How does a protein grip a surface where oily side chains lie among charged ones? Nonpolar groups favor being covered, while polar groups give up water at a cost unless they find a new partner. That is the problem posed by this site, a stretch of strands, helices and loops on a thioredoxin family protein from Chitinimonas. The binder is a nanobody, with three variable loops (CDR1 to CDR3) on a supporting framework. Every structure and binding effect described here is a computational prediction, not a measurement.

Target sequence: MTERVLLTLFGREYCGLCQQMREELHLLAPDLNLDVIWFDIDDDDAVEARYTEMVPVLTGLGDEVICFYHLDRYKLEAYLARQSLG

Starting nanobody: QVQLVESGGGLVQAGGSLRLSCTASGRPSSIHRWAWFRQAPGKEREFLATVFVSPGQTYYMDSVKGRFTISRDKGKNTVYLQMDSLKPEDTAVYYCTATDLAYPSSEYWGQGTQVTVSS

Backbone model:
């Protein structure tokens, strides 16, 4: 069984760029074998303080930032390639 | 600096249960996410489950969903993995990880604990 790659999207419900990236990731997830967790940064004061001016922020494990504001497919695919080698 | 120590591994019969523990020491004030991984001999490391500290949201890979439960002890900087209905295929070294907001792109890893499930 091929293991899915887990990503986290930090954002806010009433953030247009956040919902756009969320939708783009939903469409890509089957082809790229992704599981994307949505995290509303307003649910945690420390997370909010860290990401409030960066949302949407797409991260991998260890909160490695892949991209923010707009989905960057090249950076996403580069991250995924490093996971398969590791 | 945070250090993670896993415990609770061992030998168990198929169908049995084990509870793994992982405790953070040092200054773990900004851990926001815990996870469990495992690695069997000759196989790639496998993500199993994660929990966010707030609001406590959990996520499980399909291979363990319904059998494994990740949970936290709020007062002790401790995460658990309750493993039920164990199978020989679950035999592996199990690793705890934690992600610290103070050190982005840094994960802390434990040294691992061996779980062996006999048929």
């Amino acid at each position: 069984m091929t293991e899915r790659v887990l990503l986290t999207l930090f954002g806010r419900e009433y953030c247009g760029l956040c919902q756009q990236m969320r939708e783009e990731l939903h469409l890509l997830a089957p082809d790229l074998n992704l599981d994307v967790i949505w995290f509303d940064i307003d649910d945690d004061d420390a997370v909010e303080a860290r990401y409030t001016e960066m949302v949407p922020v797409l991260t991998g494990l260890g909160d490695e930032v892949i991209c923010f504001y707009h989905l960057d497919r090249y950076k996403l695919e580069a991250y995924l390639a490093r996971q398969s080698l590791g | 600096q945070v250090q993670l120590v896993e415990s609770g591994g061992g030998l168990v019969q198929a169908g049995g249960s084990l509870r793994l523990s992982c405790t953070a020491s040092g200054r773990p004030s900004s851990i926001h996410r815990w996870a469990w991984f495992r690695q069997a001999p000759g196989k790639e490391r496998e993500f199993l489950a994660t929990v966010f500290v707030s609001p406590g949201q959990t996520y499980y890979m399909d291979s363990v969903k319904g059998r494994f439960t990740i949970s936290r002890d709020k007062g002790k900087n401790t995460v658990y993995l309750q493993m039920d209905s164990l199978k020989p295929e679950d035999t592996a070294v199990y690793y705890c990880t934690a992600t610290d907001l103070a050190y982005p792109s840094s994960e802390y890893w434990g040294q691992g604990t061996q779980v062996t499930v006999s048929s």

Numbering runs sequentially along each chain and follows no antibody scheme. All replacements are in the binder, and each candidate is made from and compared with the reference, the best design so far.

Evaluate F52L: is it predicted to make a better, worse or equivalent binder? A far worse one. In the starting design, F52 of CDR2 rests against the target's I37 and F39, a nonpolar patch on a strand. With leucine there, the complex cannot be modelled reliably. Leucine is also hydrophobic, so the patch probably needs the size or flat shape of the phenyl ring.

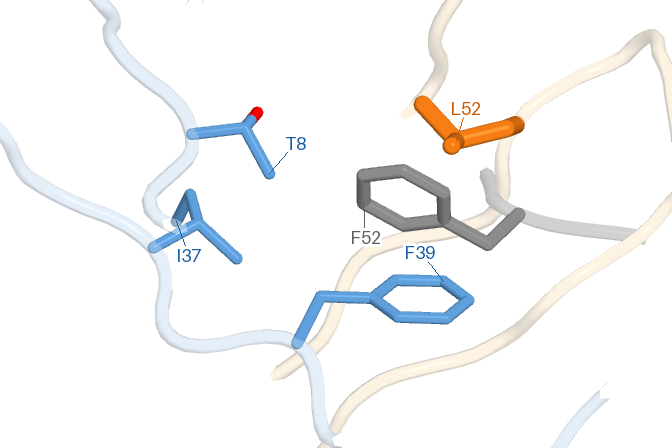
F52L beside target T8, I37 and F39, with the old side chain in gray, the new one in orange and target residues in blue. The close-ups each come from a single predicted structure, whose polar contacts are dashed; some don't hold up in repeat predictions, and the text doesn't count them.

Would F52L+Q57D be a gain or a loss for predicted binding? A large loss. The ring at 52 is again removed, and Q57, a CDR2 residue that only grazes the target's I37 and W38, becomes acidic. No dependable binding arrangement emerges. Since F52L does this alone, the candidate shows only that aspartate at 57 fails to rescue it.

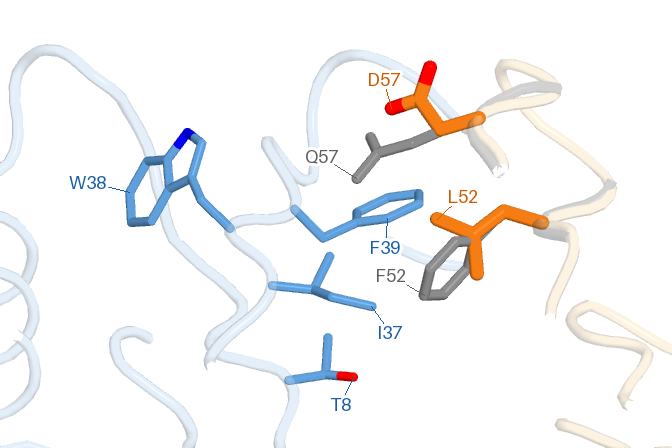
F52L+Q57D overlaid on the reference pose, with target T8, I37, W38 and F39.

If T99V were made, would predicted binding suffer? No, it would improve. Both threonine and valine at this CDR3 position lie against the target's G62 and D63. They are nearly the same shape, but valine has a methyl in place of a hydroxyl that shows no hydrogen bond to the target, so it may be cheaper to bury. Elsewhere, binder E44 gains contact with target G86, while binder M61 and P104 lose theirs with target R4 and R50, respectively. T99V enters the reference.

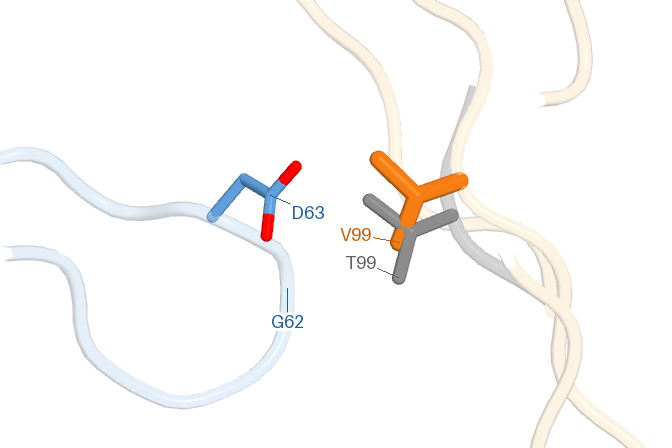
T99V beside target G62 and D63.

Were the binder to carry R33N+F52Y, how would it be expected to fare? Far worse than the reference, with no trustworthy model of the complex. R33 in CDR1 hydrogen-bonds to the target's T8 and forms a salt bridge with its D63, and asparagine has neither that reach nor that charge. Tyrosine at 52 adds a hydroxyl near the nonpolar patch. Either replacement could be responsible.

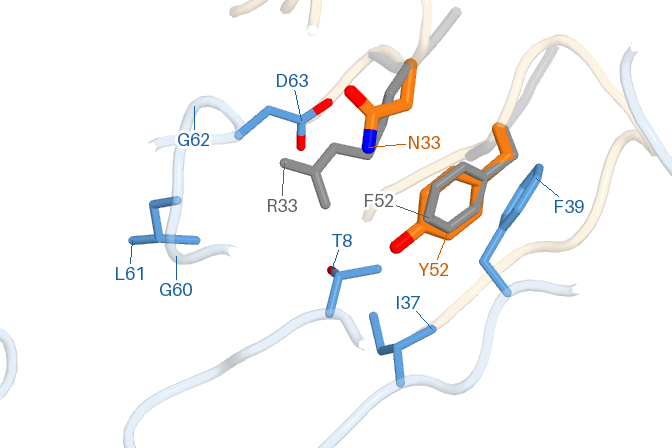
R33N+F52Y overlaid on the reference pose, with target T8, I37, F39 and G60 through D63.

Evaluate S54T+V99T: does the prediction give a better, worse or equivalent binder? A worse one. S54 in CDR2 hydrogen-bonds to the backbone of target D43 and sits against target D44, whereas threonine keeps only the D44 contact. Position 99 still meets target G62 and D63, but binder E44 leaves target G86 and comes near the like-charged target E3. Because V99T undoes an earlier gain, the missing hydrogen bond cannot be singled out as the cause.

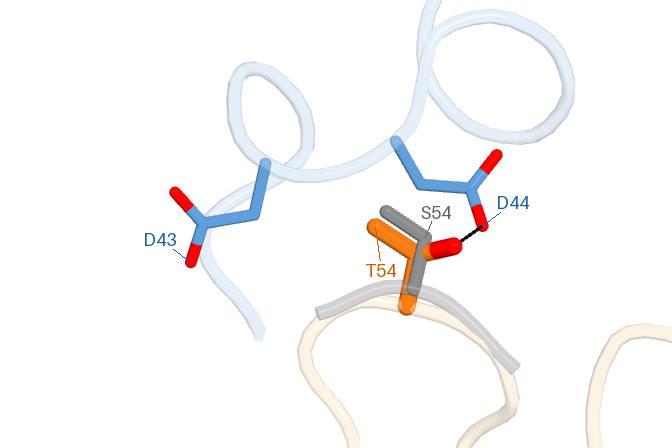
S54T beside target D43 and D44.

Would S105I+E107D count as a predicted gain or loss? A loss. In CDR3, S105 brushes the target's R50 and D63, and the larger isoleucine finds no lasting contact. Aspartate at 107 touches target G62 just as glutamate does. These small differences do not explain the result.

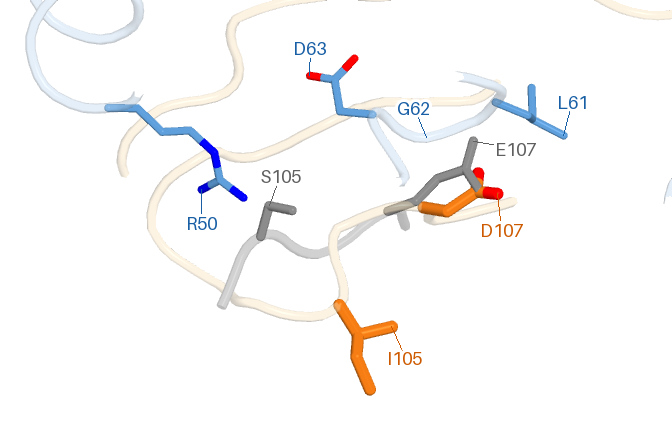
S105I+E107D beside target R50, L61, G62 and D63.

If Q57F+A102Y were made, would modelled binding suffer? Yes, severely, and the binder's placement becomes uncertain. In the reference, Q57 only skims the target's W38 and F39, and A102 in CDR3 has no regular partner on the target. The two new rings might crowd the interface or reshape their loops, but the contacts offer no clear explanation.

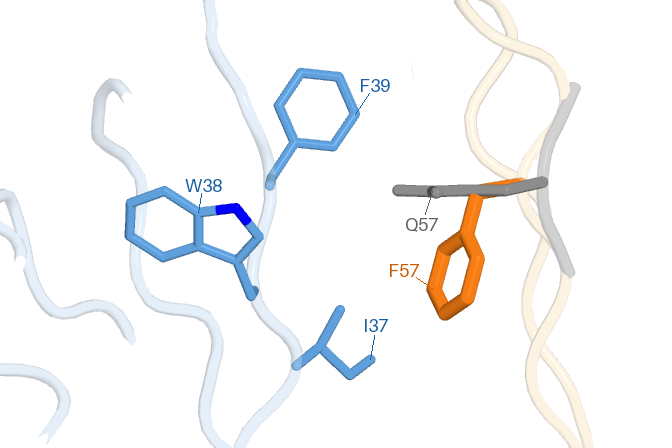
Q57F overlaid on the reference pose, with target I37, W38 and F39.

With Y59Q, how would the binder be expected to compare with the reference? Far worse. Y59 in CDR2 leans on the target's I37, as F52 does, and the glutamine version yields no reliable complex. A flexible, polar side chain is probably a poor substitute for a broad ring over this hydrophobic strand residue.

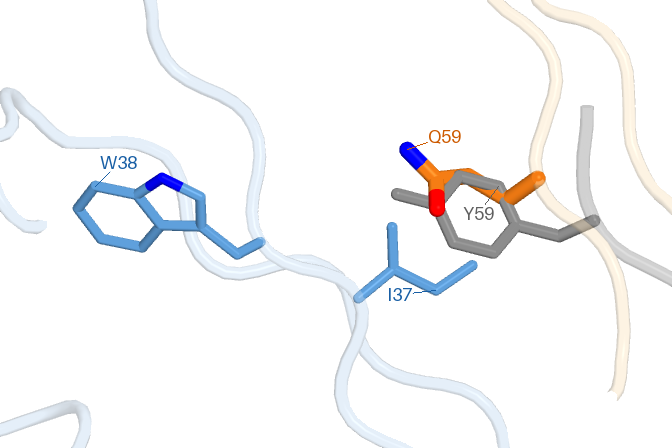
Y59Q beside target I37 and W38.

Evaluate S54Y+Y103W: is the computed binder better, worse or equivalent? Worse. Tyrosine at 54 lies against the target's D43 and D44 but gives up serine's hydrogen bond to the D43 backbone. In CDR3, tryptophan at 103 reaches the target's M54, where tyrosine had no consistent contact. The added surface may not repay the lost bond, though the two effects cannot be separated.

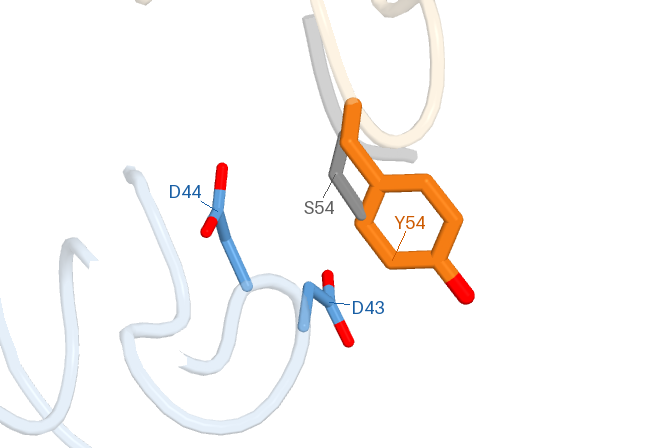
S54Y beside target D43 and D44.

Would L101V+P104Y be a gain or a loss for predicted binding? A gain. L101 in CDR3 touches A46 and V47 on a target helix, and valine keeps both while also meeting R50. Tyrosine at 104 only grazes target R50, where proline had no regular contact. The compact valine may fit the helix better, or removing proline may let the loop settle. Both replacements join the reference.

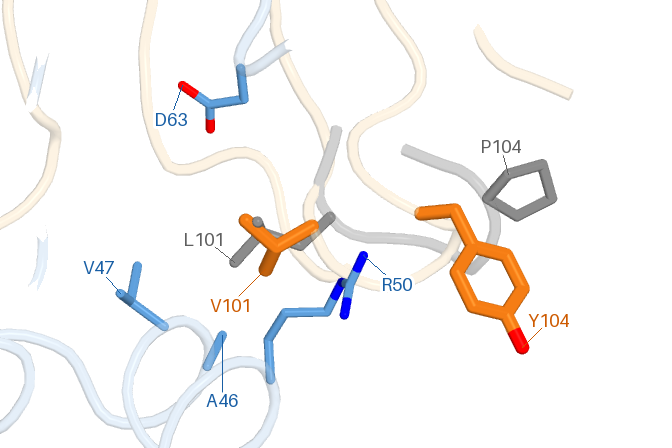
L101V+P104Y beside target A46, V47, R50 and D63.

If F52Y+S54V were made, would binding be expected to suffer? Yes, greatly, with no convincing bound arrangement. F52 now touches the target's T8 as well as I37 and F39, and may have little room for an added hydroxyl. Valine at 54 has no hydroxyl to offer the backbone of target D43. Both candidates containing F52Y do very poorly, which casts suspicion on it, but each has a second replacement.

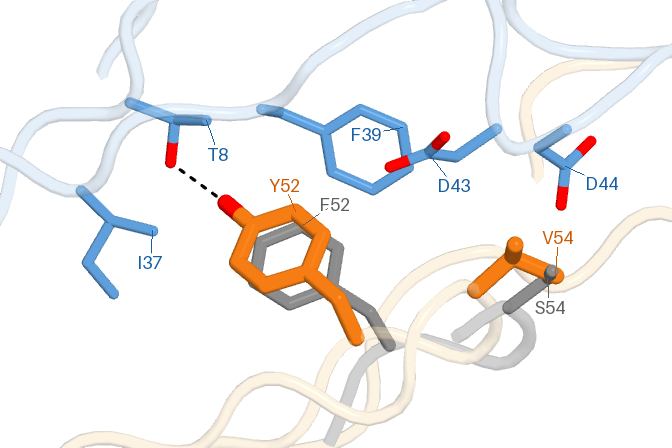
F52Y+S54V beside target T8, I37, F39, D43 and D44.

Were the binder to carry P55N+Y104E, how would it fare in the prediction? Better than the reference. P55 in CDR2 simply rests against target D43, while asparagine keeps that contact and adds a hydrogen bond, as suits an amide beside an acidic residue. Glutamate at 104 loses tyrosine's faint contact with target R50. Binder Q57 also gains a hydrogen bond to the backbone of target W38, while binder F52 and M61 leave target T8 and E3, respectively. The new bonds plausibly help, although neither replacement is tested alone. Both are carried forward.

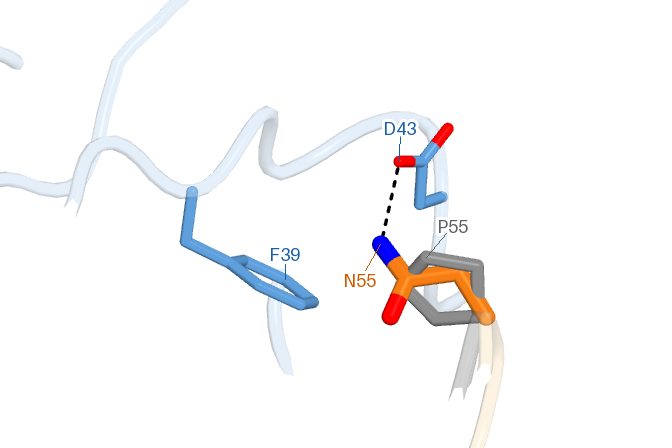
P55N beside target F39 and D43.

Evaluate N55F: better, worse or equivalent in predicted binding? Worse. Phenylalanine still touches target D43 but cannot hydrogen-bond to it. Binder Q57 also loses its bond to target W38, and binder Y59 its contact with target I37. Other contacts appear, including a hydrogen bond from binder S54 to target D44 and a salt bridge from binder D62 to target R4, but evidently do not compensate. Position 55 seems to prefer a modest polar side chain.

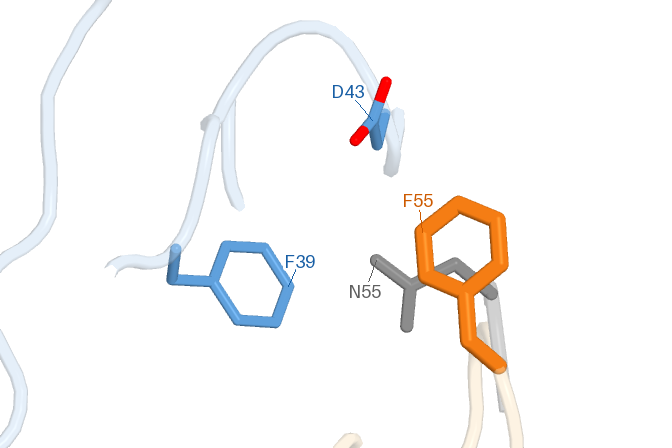
N55F beside target F39 and D43.

Would T50V+S54D be a computed gain or loss? A large loss, leaving no dependable model of the complex. T50 in CDR2 has only marginal contact with the target's L6 and I37. Aspartate at 54 replaces the hydrogen-bonding serine with a negative charge beside the target's D43 and D44. Repulsion is a reasonable suspect, but T50V could contribute too.

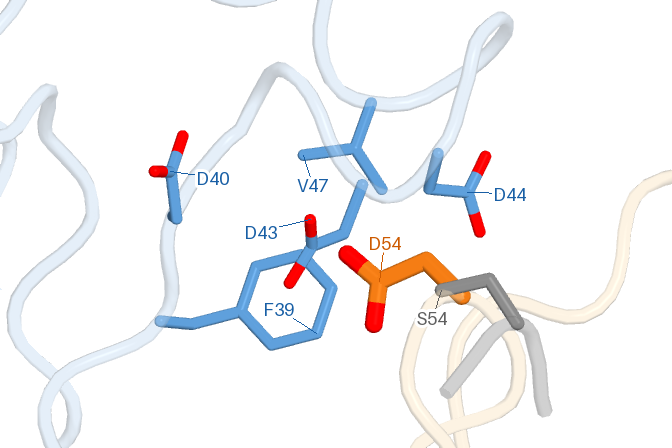
S54D overlaid on the reference pose, with target F39, D40, D43, D44 and V47.

If Q57P+Y59N were made, would predicted binding suffer? Yes, heavily, and the binder finds no well-defined position. In this reference, Q57 bonds to the backbone of target W38, while Y59 covers target L6, D35 and I37 and hydrogen-bonds to D35. Proline cannot donate a hydrogen bond and constrains the backbone, and asparagine is too short to stand in for the ring. The result agrees with Y59Q, though proline may share the blame.

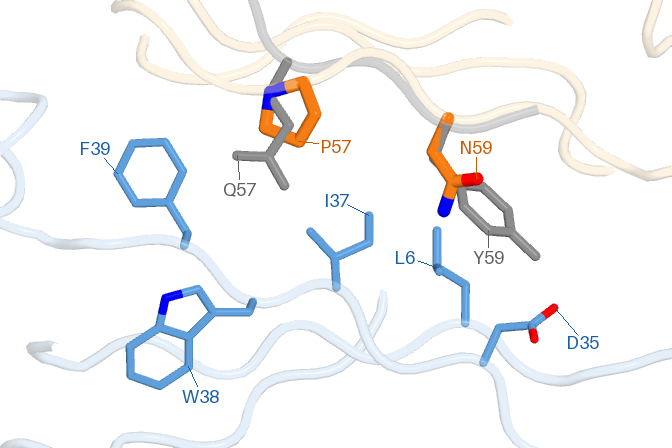
Q57P+Y59N overlaid on the reference pose, with target L6, D35, I37, W38 and F39.

Were the binder to carry V53L+S105V, how would it be expected to fare? Better than the reference. Neither valine nor leucine at 53, in CDR2, keeps contact with the target. S105 only brushes target Y51 and D63, whereas valine settles against target R50, and binder V101 loses contact with target V47. Valine may suit the hydrocarbon stem of the arginine. Yet isoleucine at 105 found no such contact in an earlier background, so hydrophobicity alone seems insufficient, and L53 might help by shaping its loop. Both replacements are kept.

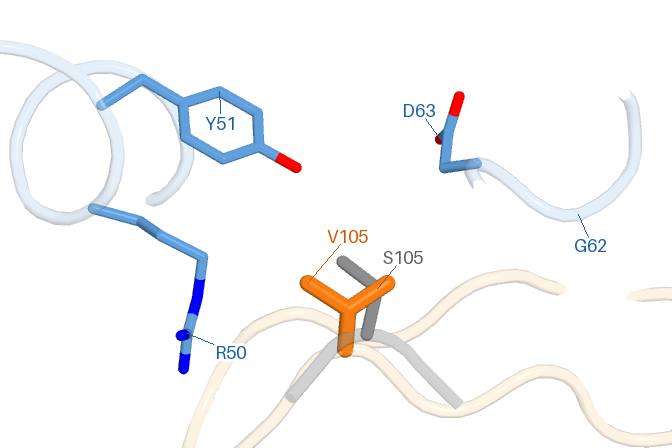
S105V beside target R50, Y51, G62 and D63.

That candidate is the best overall. It differs from the start by V53L+P55N+T99V+L101V+P104E+S105V, has a confidently modelled interface, and is predicted to bind far better.

Final nanobody: QVQLVESGGGLVQAGGSLRLSCTASGRPSSIHRWAWFRQAPGKEREFLATVFLSNGQTYYMDSVKGRFTISRDKGKNTVYLQMDSLKPEDTAVYYCTAVDVAYEVSEYWGQGTQVTVSS

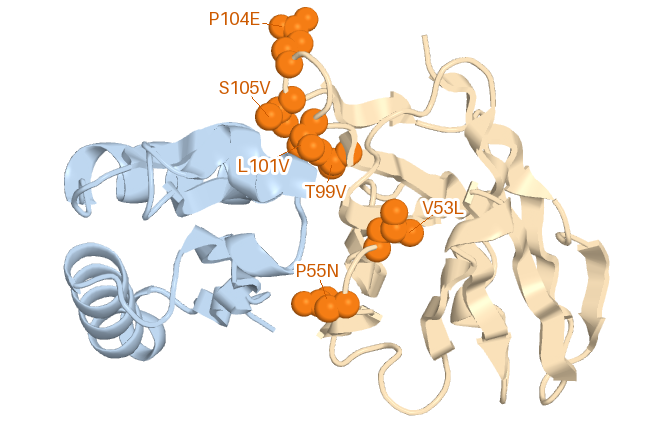
The whole final complex, with the target in pale blue, the binder in pale orange and side chains that differ from the start as orange spheres.

What, then, does this target want from a binder? The predictions favor aromatic cover for its strands, with binder F52 over target I37 and F39, and binder Y59 over target L6, D35 and I37. These have the most direct support, since a single replacement at either causes a large predicted loss. Framework F37 and F47 cover target L61, although neither is varied.

Around that core, the predictions favor well-matched polar partners. Binder S54 and N55 bond to target D43, binder Q57 bonds to the backbone of target W38, and binder H32 and R33 engage target D63, with R33 also bonding to target T8. In CDR3 they favor compact nonpolar side chains: V99 against target G62 and D63, V101 against target A46, and V105 against target R50, which also bonds to the binder's backbone at 101 and 103. Of these valines, only V99 is shown to help on its own.

The predictions argue against giving up phenylalanine at 52 or the ring at 59, and against a bulky hydrophobe at 55. More tentatively, because the evidence comes from paired replacements, they discourage changing R33, S54 or Q57, or bringing negative charge near the target's D43 and D44.